# Minibinder mutations against a DUF4313 domain-containing protein

The target was a DUF4313 domain-containing protein from Bacteroidales.

Target sequence: MNTQLAIIRSKGKEHICYREEECFVDVSYPMVTFTKGEDDFEIVKCDHPSMEETFLYQESRLSIVIEMYHNGWPALSLKDPVTHEIYTVLTVNLEDKAAFSLPDRAFVDINNNPDAMEFLLSNKLAEDTGYRRQSGWVSYPMVTLNLPTFYRLDPHAFSAILNIR

Starting binder sequence: MIYFLRALFINKKTGEEKVVEVNVRASWAKKIKEAEEDGEALLFAVLPPLEYDEEYQDIAKEILKGADDWEVKILKLEELN

Predicted starting complex, target first:
Amino acid sequence: MNTQLAIIRSKGKEHICYREEECFVDVSYPMVTFTKGEDDFEIVKCDHPSMEETFLYQESRLSIVIEMYHNGWPALSLKDPVTHEIYTVLTVNLEDKAAFSLPDRAFVDINNNPDAMEFLLSNKLAEDTGYRRQSGWVSYPMVTLNLPTFYRLDPHAFSAILNIR
Amino acid sequence: MIYFLRALFINKKTGEEKVVEVNVRASWAKKIKEAEEDGEALLFAVLPPLEYDEEYQDIAKEILKGADDWEVKILKLEELN
């Protein structure tokens, strides 16, 4: 199932990587590699049956789900953990050109979700890049997603978004 | 396959220039070549290799934050043997 992926910790930072014959390759940054016997890293053991982990958003306990837009940008939604009904979509797909996407970059839909940045950052689900993109009257922030966390939350869903490449 | 990349960043507001040199994998070099005719796409294609380079990572972060003010030109992109 997820034998093709691993979380690598090196220098205090985690990377979600493809497993290759003699190395691990960061899924977002393929120039970042960890070679057995040459680099100092560890493979993080994942004991995470917590596919039911929920987050507090606007006083509701919700599941977060990662998927992918048709053009390769990540899509995040919050859902009811019991009924699976969509509460909201936290991201917006602003790419009207085939802009170069990365698995860990997303624009946050602060127009429909004014609390989304605080939610993502305080839960360490993302970091703010500082880049903003104007679309209409809204300046949408770009974030870098904490992909190792999303892998821990739902390894099957996370793996599925990489197979669309 | 490893490629050598030399790229010039020019700040459109200030005229500041930065030259960067980094090695990239062939798959990434292909993405850079495909983006070369679209300046915005090219910028976002060149930044990721720099964000993980010890010399350039801070510069890359600053360029990304102000990406609308920067443009990039490819000075060299050649296969290493």
């Amino acid at each position: 199932m997820n034998t093709q992926l691993a979380i690598i910790r090196s220098k205090g930072k985690e990377h979600i990587c493809y497993r290759e014959e003699e190395c691990f390759v960061d899924v977002s940054y393929p120039m970042v590699t960890f070679t057995k016997g040459e680099d100092d890293f560890e493979i993080v053991k994942c004991d995470h049956p917590s596919m039911e982990e929920t987050f507090l958003y606007q006083e509701s306990r919700l599941s977060i789900v990662i998927e992918m837009y048709h053009n390769g940008w990540p899509a995040l939604s919050l859902k009811d953990p019991v009924t699976h009904e969509i509460y909201t979509v936290l991201t917006v797909n602003l790419e009207d050109k085939a802009a170069f996407s990365l698995p860990d970059r997303a624009f946050v839909d602060i127009n429909n979700n004014p609390d989304a940045m605080e939610f993502l950052l305080s839960n360490k689900l993302a970091e703010d890049t500082g880049y903003r993109r104007q679309s209409g009257w809204v300046s949408y922030p770009m974030v870098t997603l904490n992909l190792p966390t999303f892998y821990r939350l739902d390894p099957h869903a996370f793996s599925a978004i990489l197979n669309i490449r | 396959m490893i490629y050598f990349l030399r790229a010039l960043f020019i700040n459109k507001k200030t005229g500041e220039e930065k030259v960067v040199e980094v090695n990239v994998r062939a798959s990434w070099a292909k993405k850079i070549k495909e983006a070369e005719e679209d300046g915005e796409a090219l910028l976002f294609a060149v930044l990721p290799p720099l964000e993980y380079d010890e010399e350039y990572q801070d510069i890359a972060k600053e360029i990304l934050k102000g990406a609308d003010d920067w443009e990039v030109k490819i000075l060299k992109l050649e296969e290493l043997n």

All structures and effects on binding described here were computed, and none was measured in an experiment.

## 1. P49A

In the starting design, Pro49 in binder helix 2 rested against target Met31. Replacing it with alanine gave a predicted gain, and P49A was carried forward. Ala49 only grazed Met31, so better packing was an unlikely explanation. Proline lacks the backbone NH used in helical hydrogen bonding, and alanine may have let the helix adopt a more favorable shape.

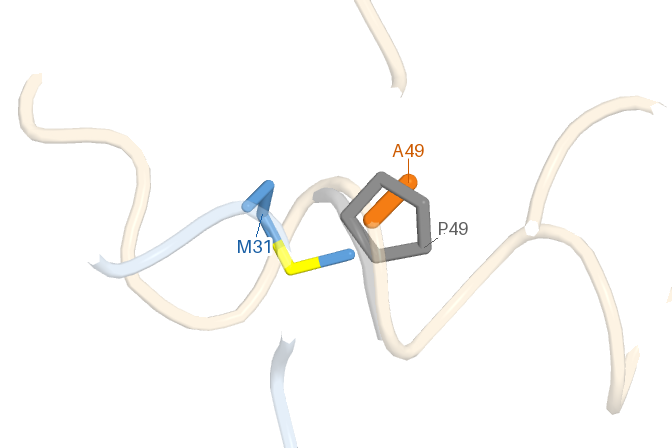
P49A beside target Met31, with the old side chain in gray, the new one in orange and the target in blue. Dashes in these pictures mark polar contacts in a single prediction; some don't hold up in repeat predictions, and the text doesn't count them.

## 2. E40Y+D68W

This mutant exchanged two acidic binder residues for aromatics. Glu40 in helix 2 had formed a salt bridge with target Arg133, while Asp68 in helix 3 lay against target Tyr131 and hydrogen-bonded to it.

Predicted affinity was far lower than for the best design so far. Tyr40 hydrogen-bonded to target Asp96 and Tyr131 and touched Ala98. Trp68 leaned on Tyr131 and hydrogen-bonded to the backbone of target Arg132. Binder Arg25 and Phe44 also lost target Pro30 and Phe100, respectively. The new contacts apparently could not compensate for the salt bridge and packing that disappeared.

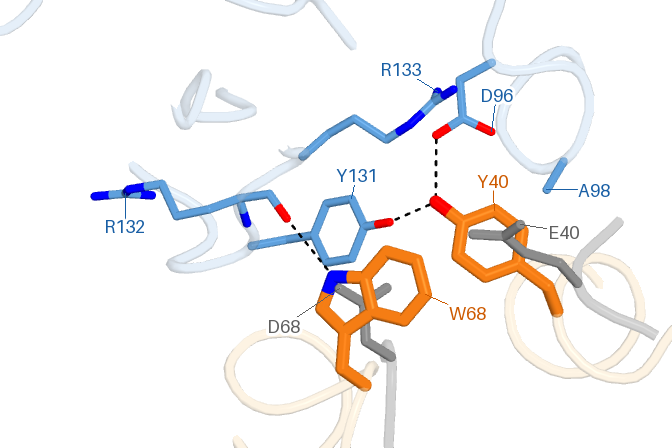
E40Y+D68W with target Asp96, Ala98, Tyr131, Arg132 and Arg133.

## 3. W28L

W28L shrank Trp28 in binder helix 1, whose rings spanned target Pro30, Met31, Phe100 and Leu102. The mutant ranked worse and was dropped. Leu28 reached only Met31, suggesting that this broad nonpolar patch called for size as well as hydrophobicity.

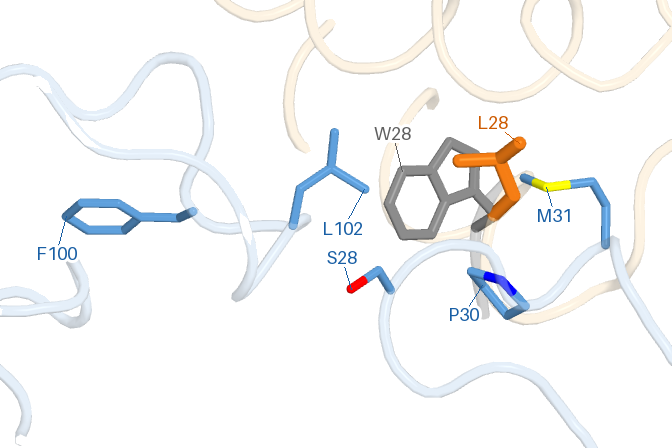
W28L with target Ser28, Pro30, Met31, Phe100 and Leu102.

## 4. L64A

Leu64 in binder helix 3 was nestled against target Thr129 and Tyr131. Trimming it to alanine caused a large predicted loss, and the binder could no longer be placed reliably on the target. Although new contacts could not be assessed, this single mutation suggested that the bulk of leucine helped anchor helix 3.

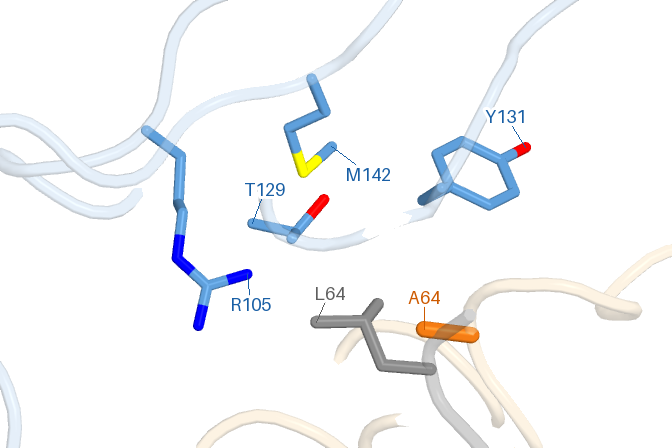
L64A with target Arg105, Thr129, Tyr131 and Met142.

## 5. E40D+L64M+D68I

These mutations shortened binder Glu40, the partner of target Arg133, and replaced Leu64 and Asp68, which both contacted target Tyr131. The combination underperformed severely in silico, and its binding orientation was uncertain. A shorter acid, a more flexible methionine and an isoleucine unable to make the side-chain hydrogen bond could each have contributed, but their effects were not separable.

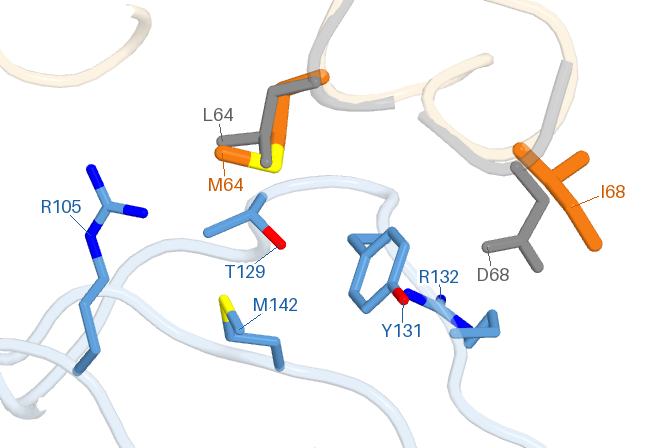
L64M+D68I with target Thr129, Tyr131, Arg132 and nearby residues.

## 6. E51D+D68V

Glu51 in binder helix 2, which formed a salt bridge with target Arg105, became aspartate. Binder Asp68, the hydrogen-bond partner of target Tyr131, became valine.

The pair ranked far worse than the best design so far and yielded no trustworthy arrangement of the complex. Aspartate may have been too short to reach Arg105, or valine may have been a poor substitute for the polar group beside Tyr131.

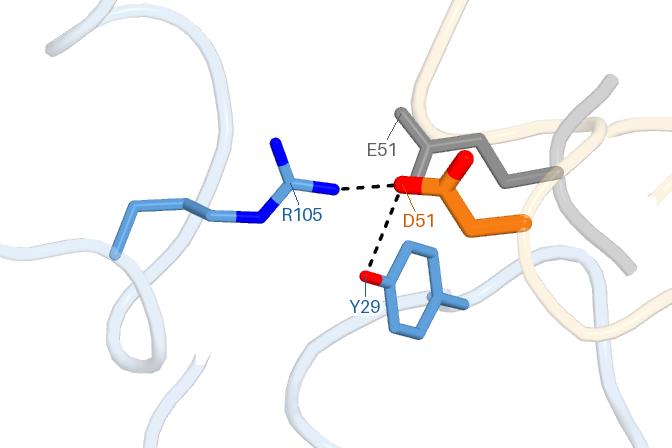
E51D with target Tyr29 and Arg105.

## 7. V24T+Y52H+D53N

Of the binder residues changed here, only Tyr52 in helix 2 had consistently met the target, at His15, Tyr29 and Val32. Val24 lay in strand 2 and Asp53 in a loop.

Predicted affinity was higher, and all three mutations joined P49A in the best design so far. His52 kept Tyr29 and Val32 but let go of His15, Thr24 brushed target Met31, and Asn53 made no lasting contact. Binder Arg25 also gained target Thr33. A smaller ring at 52 or a subtle shift of strand 2 may have improved the fit, though no single mutation could be credited.

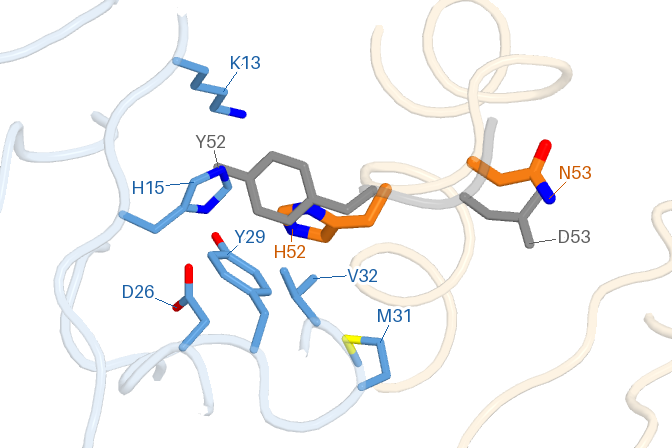
Y52H+D53N with target residues including His15, Tyr29, Met31 and Val32.

## 8. F44E

F44E put an acid in place of Phe44, a ring in binder helix 2 that sat against target Phe100 and Tyr131. It was predicted to be highly damaging and was rejected. Glu44 found no stable partner. The salt bridge from binder Glu40 to target Arg133 also vanished, as did the contact of binder Leu64 with Tyr131. Burying a charge among aromatic rings is costly, and losing the phenylalanine probably loosened the surrounding interface too.

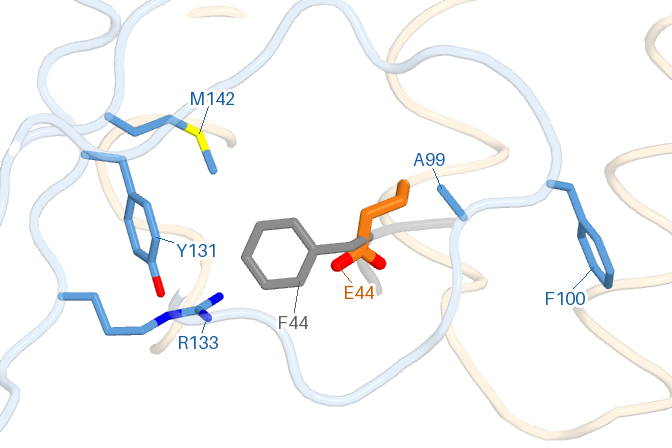
F44E with target Ala99, Phe100, Tyr131, Arg133 and Met142.

## 9. S27T+E51L+L64A

This mutant altered binder Ser27 in helix 1, which skimmed target Pro30, along with Glu51, paired with target Arg105, and Leu64, seated on target Thr129 and Tyr131.

A large predicted loss followed, with the binder's placement too uncertain to interpret. L64A had done similar harm alone and may have been sufficient here, so little could be learned about S27T or E51L.

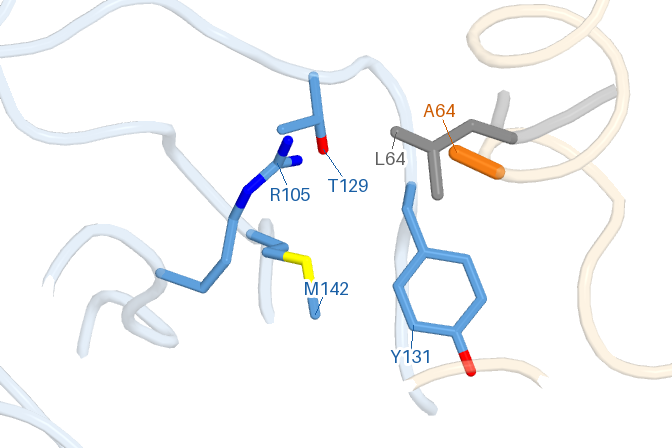
The L64A site with target Arg105, Thr129, Tyr131 and Met142.

## 10. H52E

Binder His52, whose ring lay against target Tyr29 and Val32, was changed to glutamate. The mutant underperformed the best design so far in silico. Glu52 touched target Tyr29 and Met31 and hydrogen-bonded to the Met31 backbone, while binder Glu51 gained Tyr29. However, position 52 lost Val32, and binder Arg25 lost target Thr33. A compact ring probably suited this partly nonpolar surface better than a carboxylate did.

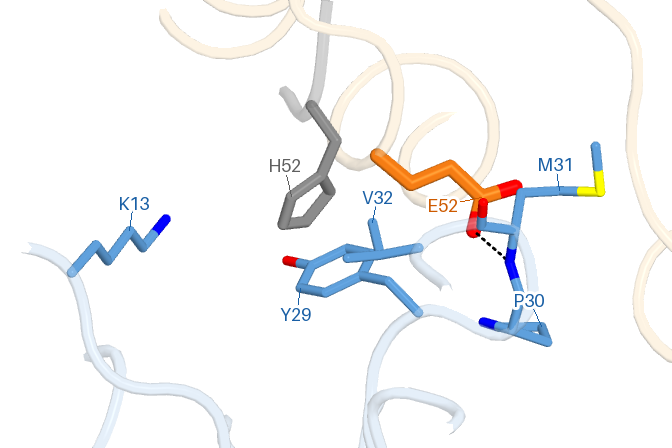
H52E with target Lys13, Tyr29, Pro30, Met31 and Val32.

## 11. E40Q+F44E+A45F

All three mutations fell in binder helix 2. Glu40 had paired with target Arg133, Phe44 had engaged target Phe100 and Tyr131, and Ala45 had lightly touched Phe100.

The mutant ranked far worse and was discarded. Neither Gln40 nor Phe45 held a target contact, while Glu44 met target Ala99 and hydrogen-bonded to Ser101. Binder Pro48 gained target Met31, but Leu64 lost Tyr131. Given its effect alone, F44E was a plausible cause, and a phenylalanine next door did not rescue it.

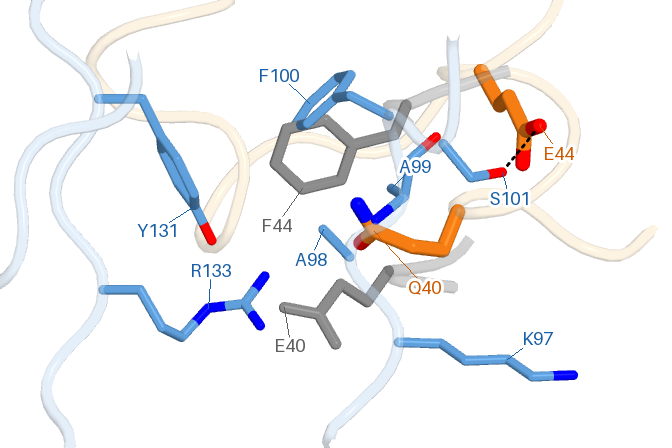
E40Q+F44E with target residues including Ala99, Phe100, Ser101, Tyr131 and Arg133.

## 12. E51Q

E51Q neutralized binder Glu51, the salt-bridge partner of target Arg105, while nearly preserving its shape. Predicted affinity was lower, so glutamate stayed. Gln51 still hydrogen-bonded to Arg105, but binder Pro48 parted from target Leu102. The comparison suggested that the negative charge contributed something a neutral hydrogen bond could not supply.

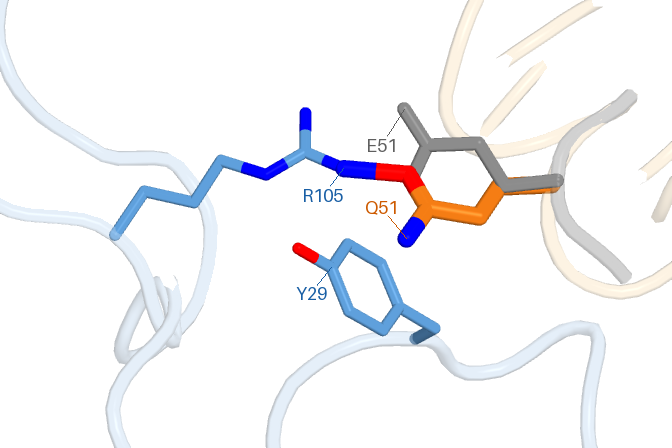
E51Q with target Tyr29 and Arg105.

## 13. K31G+E40M+D68S

Before these mutations, Lys31 in binder helix 1 lay along target Phe100, and binder Glu40 and Asp68 made their polar contacts with target Arg133 and Tyr131.

The set produced a large predicted loss and was not kept. Gly31 had no persistent contact, Met40 only grazed Phe100 and Tyr131, and Ser68 scarcely reached target Tyr131 and Arg132. Binder Phe44 gained target Met142. Losing the polar contacts probably hurt, and glycine may also have destabilized helix 1.

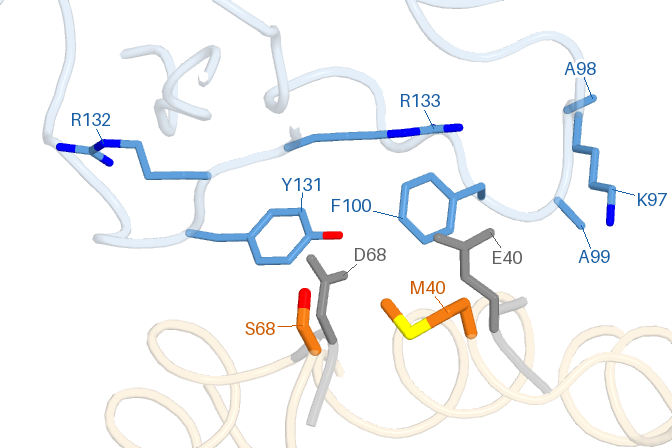
E40M+D68S with target residues including Phe100, Tyr131, Arg132 and Arg133.

## 14. T24V+H52Y

This mutant restored two starting residues while retaining Asn53. Binder Thr24 had been in faint contact with target Met31, and His52 had rested on target Tyr29 and Val32.

It ranked far worse than the best design so far. Val24 pressed against Met31, and Tyr52 kept Tyr29 and Val32 while adding packing and a hydrogen bond with target Lys13. Binder Arg25 left target Met31 and Thr33 for Val25 and a salt bridge with Glu20. Binder Trp28 lost Met31, and Phe44 gained target Met142.

The rearrangement around Met31 may have outweighed the added contacts. The result also suggested that the predicted gain of mutant 7 depended on Thr24, His52 or both, rather than on Asn53 alone.

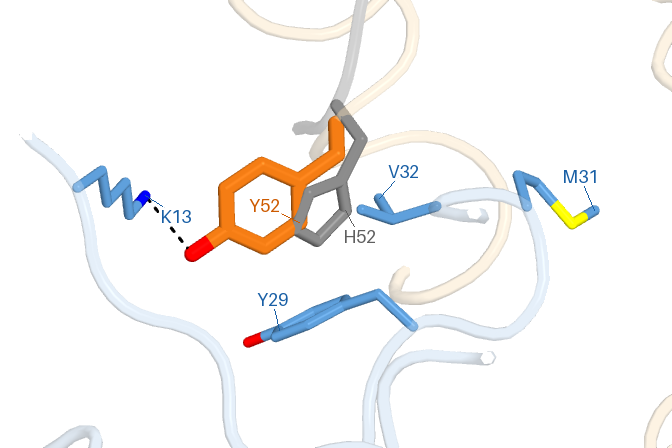
H52Y with target Lys13, Tyr29, Met31 and Val32.

## 15. F44I+A49L

Branched aliphatic side chains replaced binder Phe44, which contacted target Phe100 and Tyr131, and Ala49, which just reached target Met31. Predicted affinity was much lower, and neither mutation was retained.

Ile44 touched target Phe100, Leu102, Tyr131 and Met142, and Leu49 settled against Met31. Binder Glu40 gained a hydrogen bond to Tyr131, and Trp28 traded target Pro30 for Tyr29. Binder Arg25 and Pro48 lost target Thr33 and Leu102, respectively. These contacts did not readily explain so large a drop, although the altered shapes may have seated helix 2 less well.

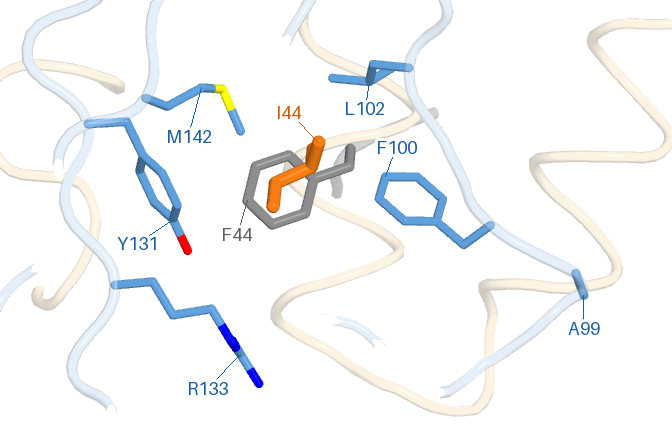
F44I with target residues including Phe100, Leu102, Tyr131 and Met142.

## 16. E36L+L80V

These mutations changed Glu36 in binder helix 1 and Leu80 in the loop near the C-terminus, neither of which had a sustained target contact. The mutant outperformed the best design so far in silico, and both were carried forward.

Leu36 and Val80 likewise stayed off the target. Elsewhere, binder Trp28 gained target Tyr29, and Arg25 lost target Thr33. The contacts offered no clear explanation, leaving an indirect effect on the binder's fold as one possibility.

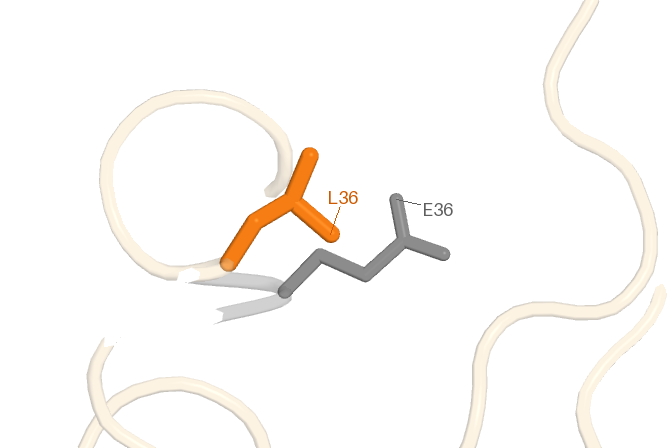
E36L, with no target residue near enough to be drawn.

## 17. K31R+H52F+E54D

At this stage, binder Lys31 sat near the similarly charged target Arg165, and His52 contacted target Tyr29, Met31 and Val32. Glu54, in a binder loop, formed a salt bridge with target Lys11. They became arginine, phenylalanine and aspartate, respectively.

The combination was predicted to be tolerated, ranking about level with the best design so far without replacing it. Arg31 brushed target Phe100 and Ser101, Phe52 kept Tyr29 and Val32, and Asp54 preserved the salt bridge. Binder Arg25 regained target Thr33, and Phe44 added target Leu102. Conserving the charges and the ring probably accounted for the similar ranking, though opposing effects could have canceled.

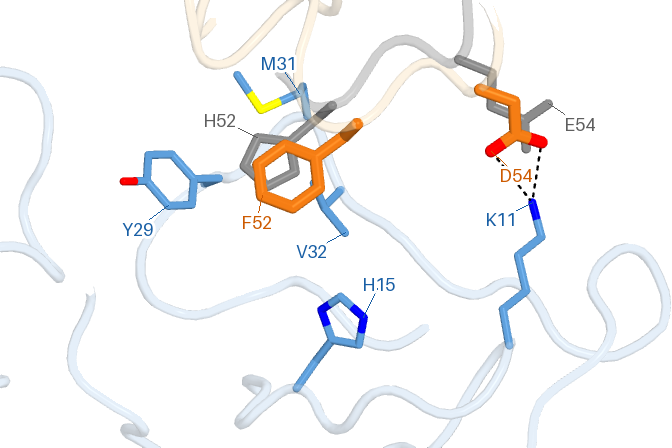
H52F+E54D with target Lys11, His15, Tyr29, Met31 and Val32.

## Final design

The overall best was mutant 16, which carried V24T+E36L+P49A+Y52H+D53N+L80V. It ranked far better than the starting design, and its interface was modeled with confidence.

Final binder sequence: MIYFLRALFINKKTGEEKVVEVNTRASWAKKIKEALEDGEALLFAVLPALEHNEEYQDIAKEILKGADDWEVKILKLEEVN

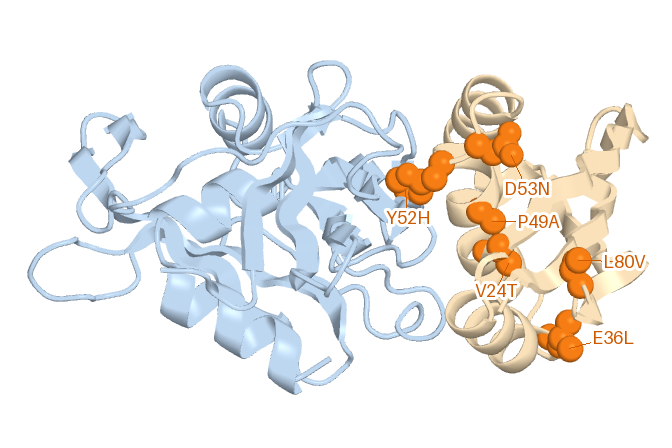
The final complex, with the target in pale blue, the binder in pale orange and side chains that differ from the start as orange spheres.

## What the predictions favored

The predictions favored large hydrophobic side chains at three binder positions: tryptophan at 28 against target Tyr29, Pro30, Met31 and Leu102, phenylalanine at 44 against target Phe100 and Tyr131, and leucine at 64 against target Thr129 and Tyr131. Single mutations supported each choice, as well as glutamate at 51 facing target Arg105 and alanine over proline at 49.

Combined mutations gave less direct support for keeping binder Glu40 opposite target Arg133 and binder Asp68 beside target Tyr131. Either acid at binder position 54 could pair with target Lys11. Position 52 appeared to suit a ring against target Tyr29 and Val32, with histidine favored alongside binder Thr24 and phenylalanine tolerated in one combination.

The changes to avoid, according to these predictions, were shrinking binder residue 28 or 64, placing glutamate at 44 or 52, and neutralizing 51. Every combination that replaced Glu40 or Asp68 also ranked far worse. Added hydrogen bonds or packing did not reliably raise predicted affinity when they came at the expense of established contacts.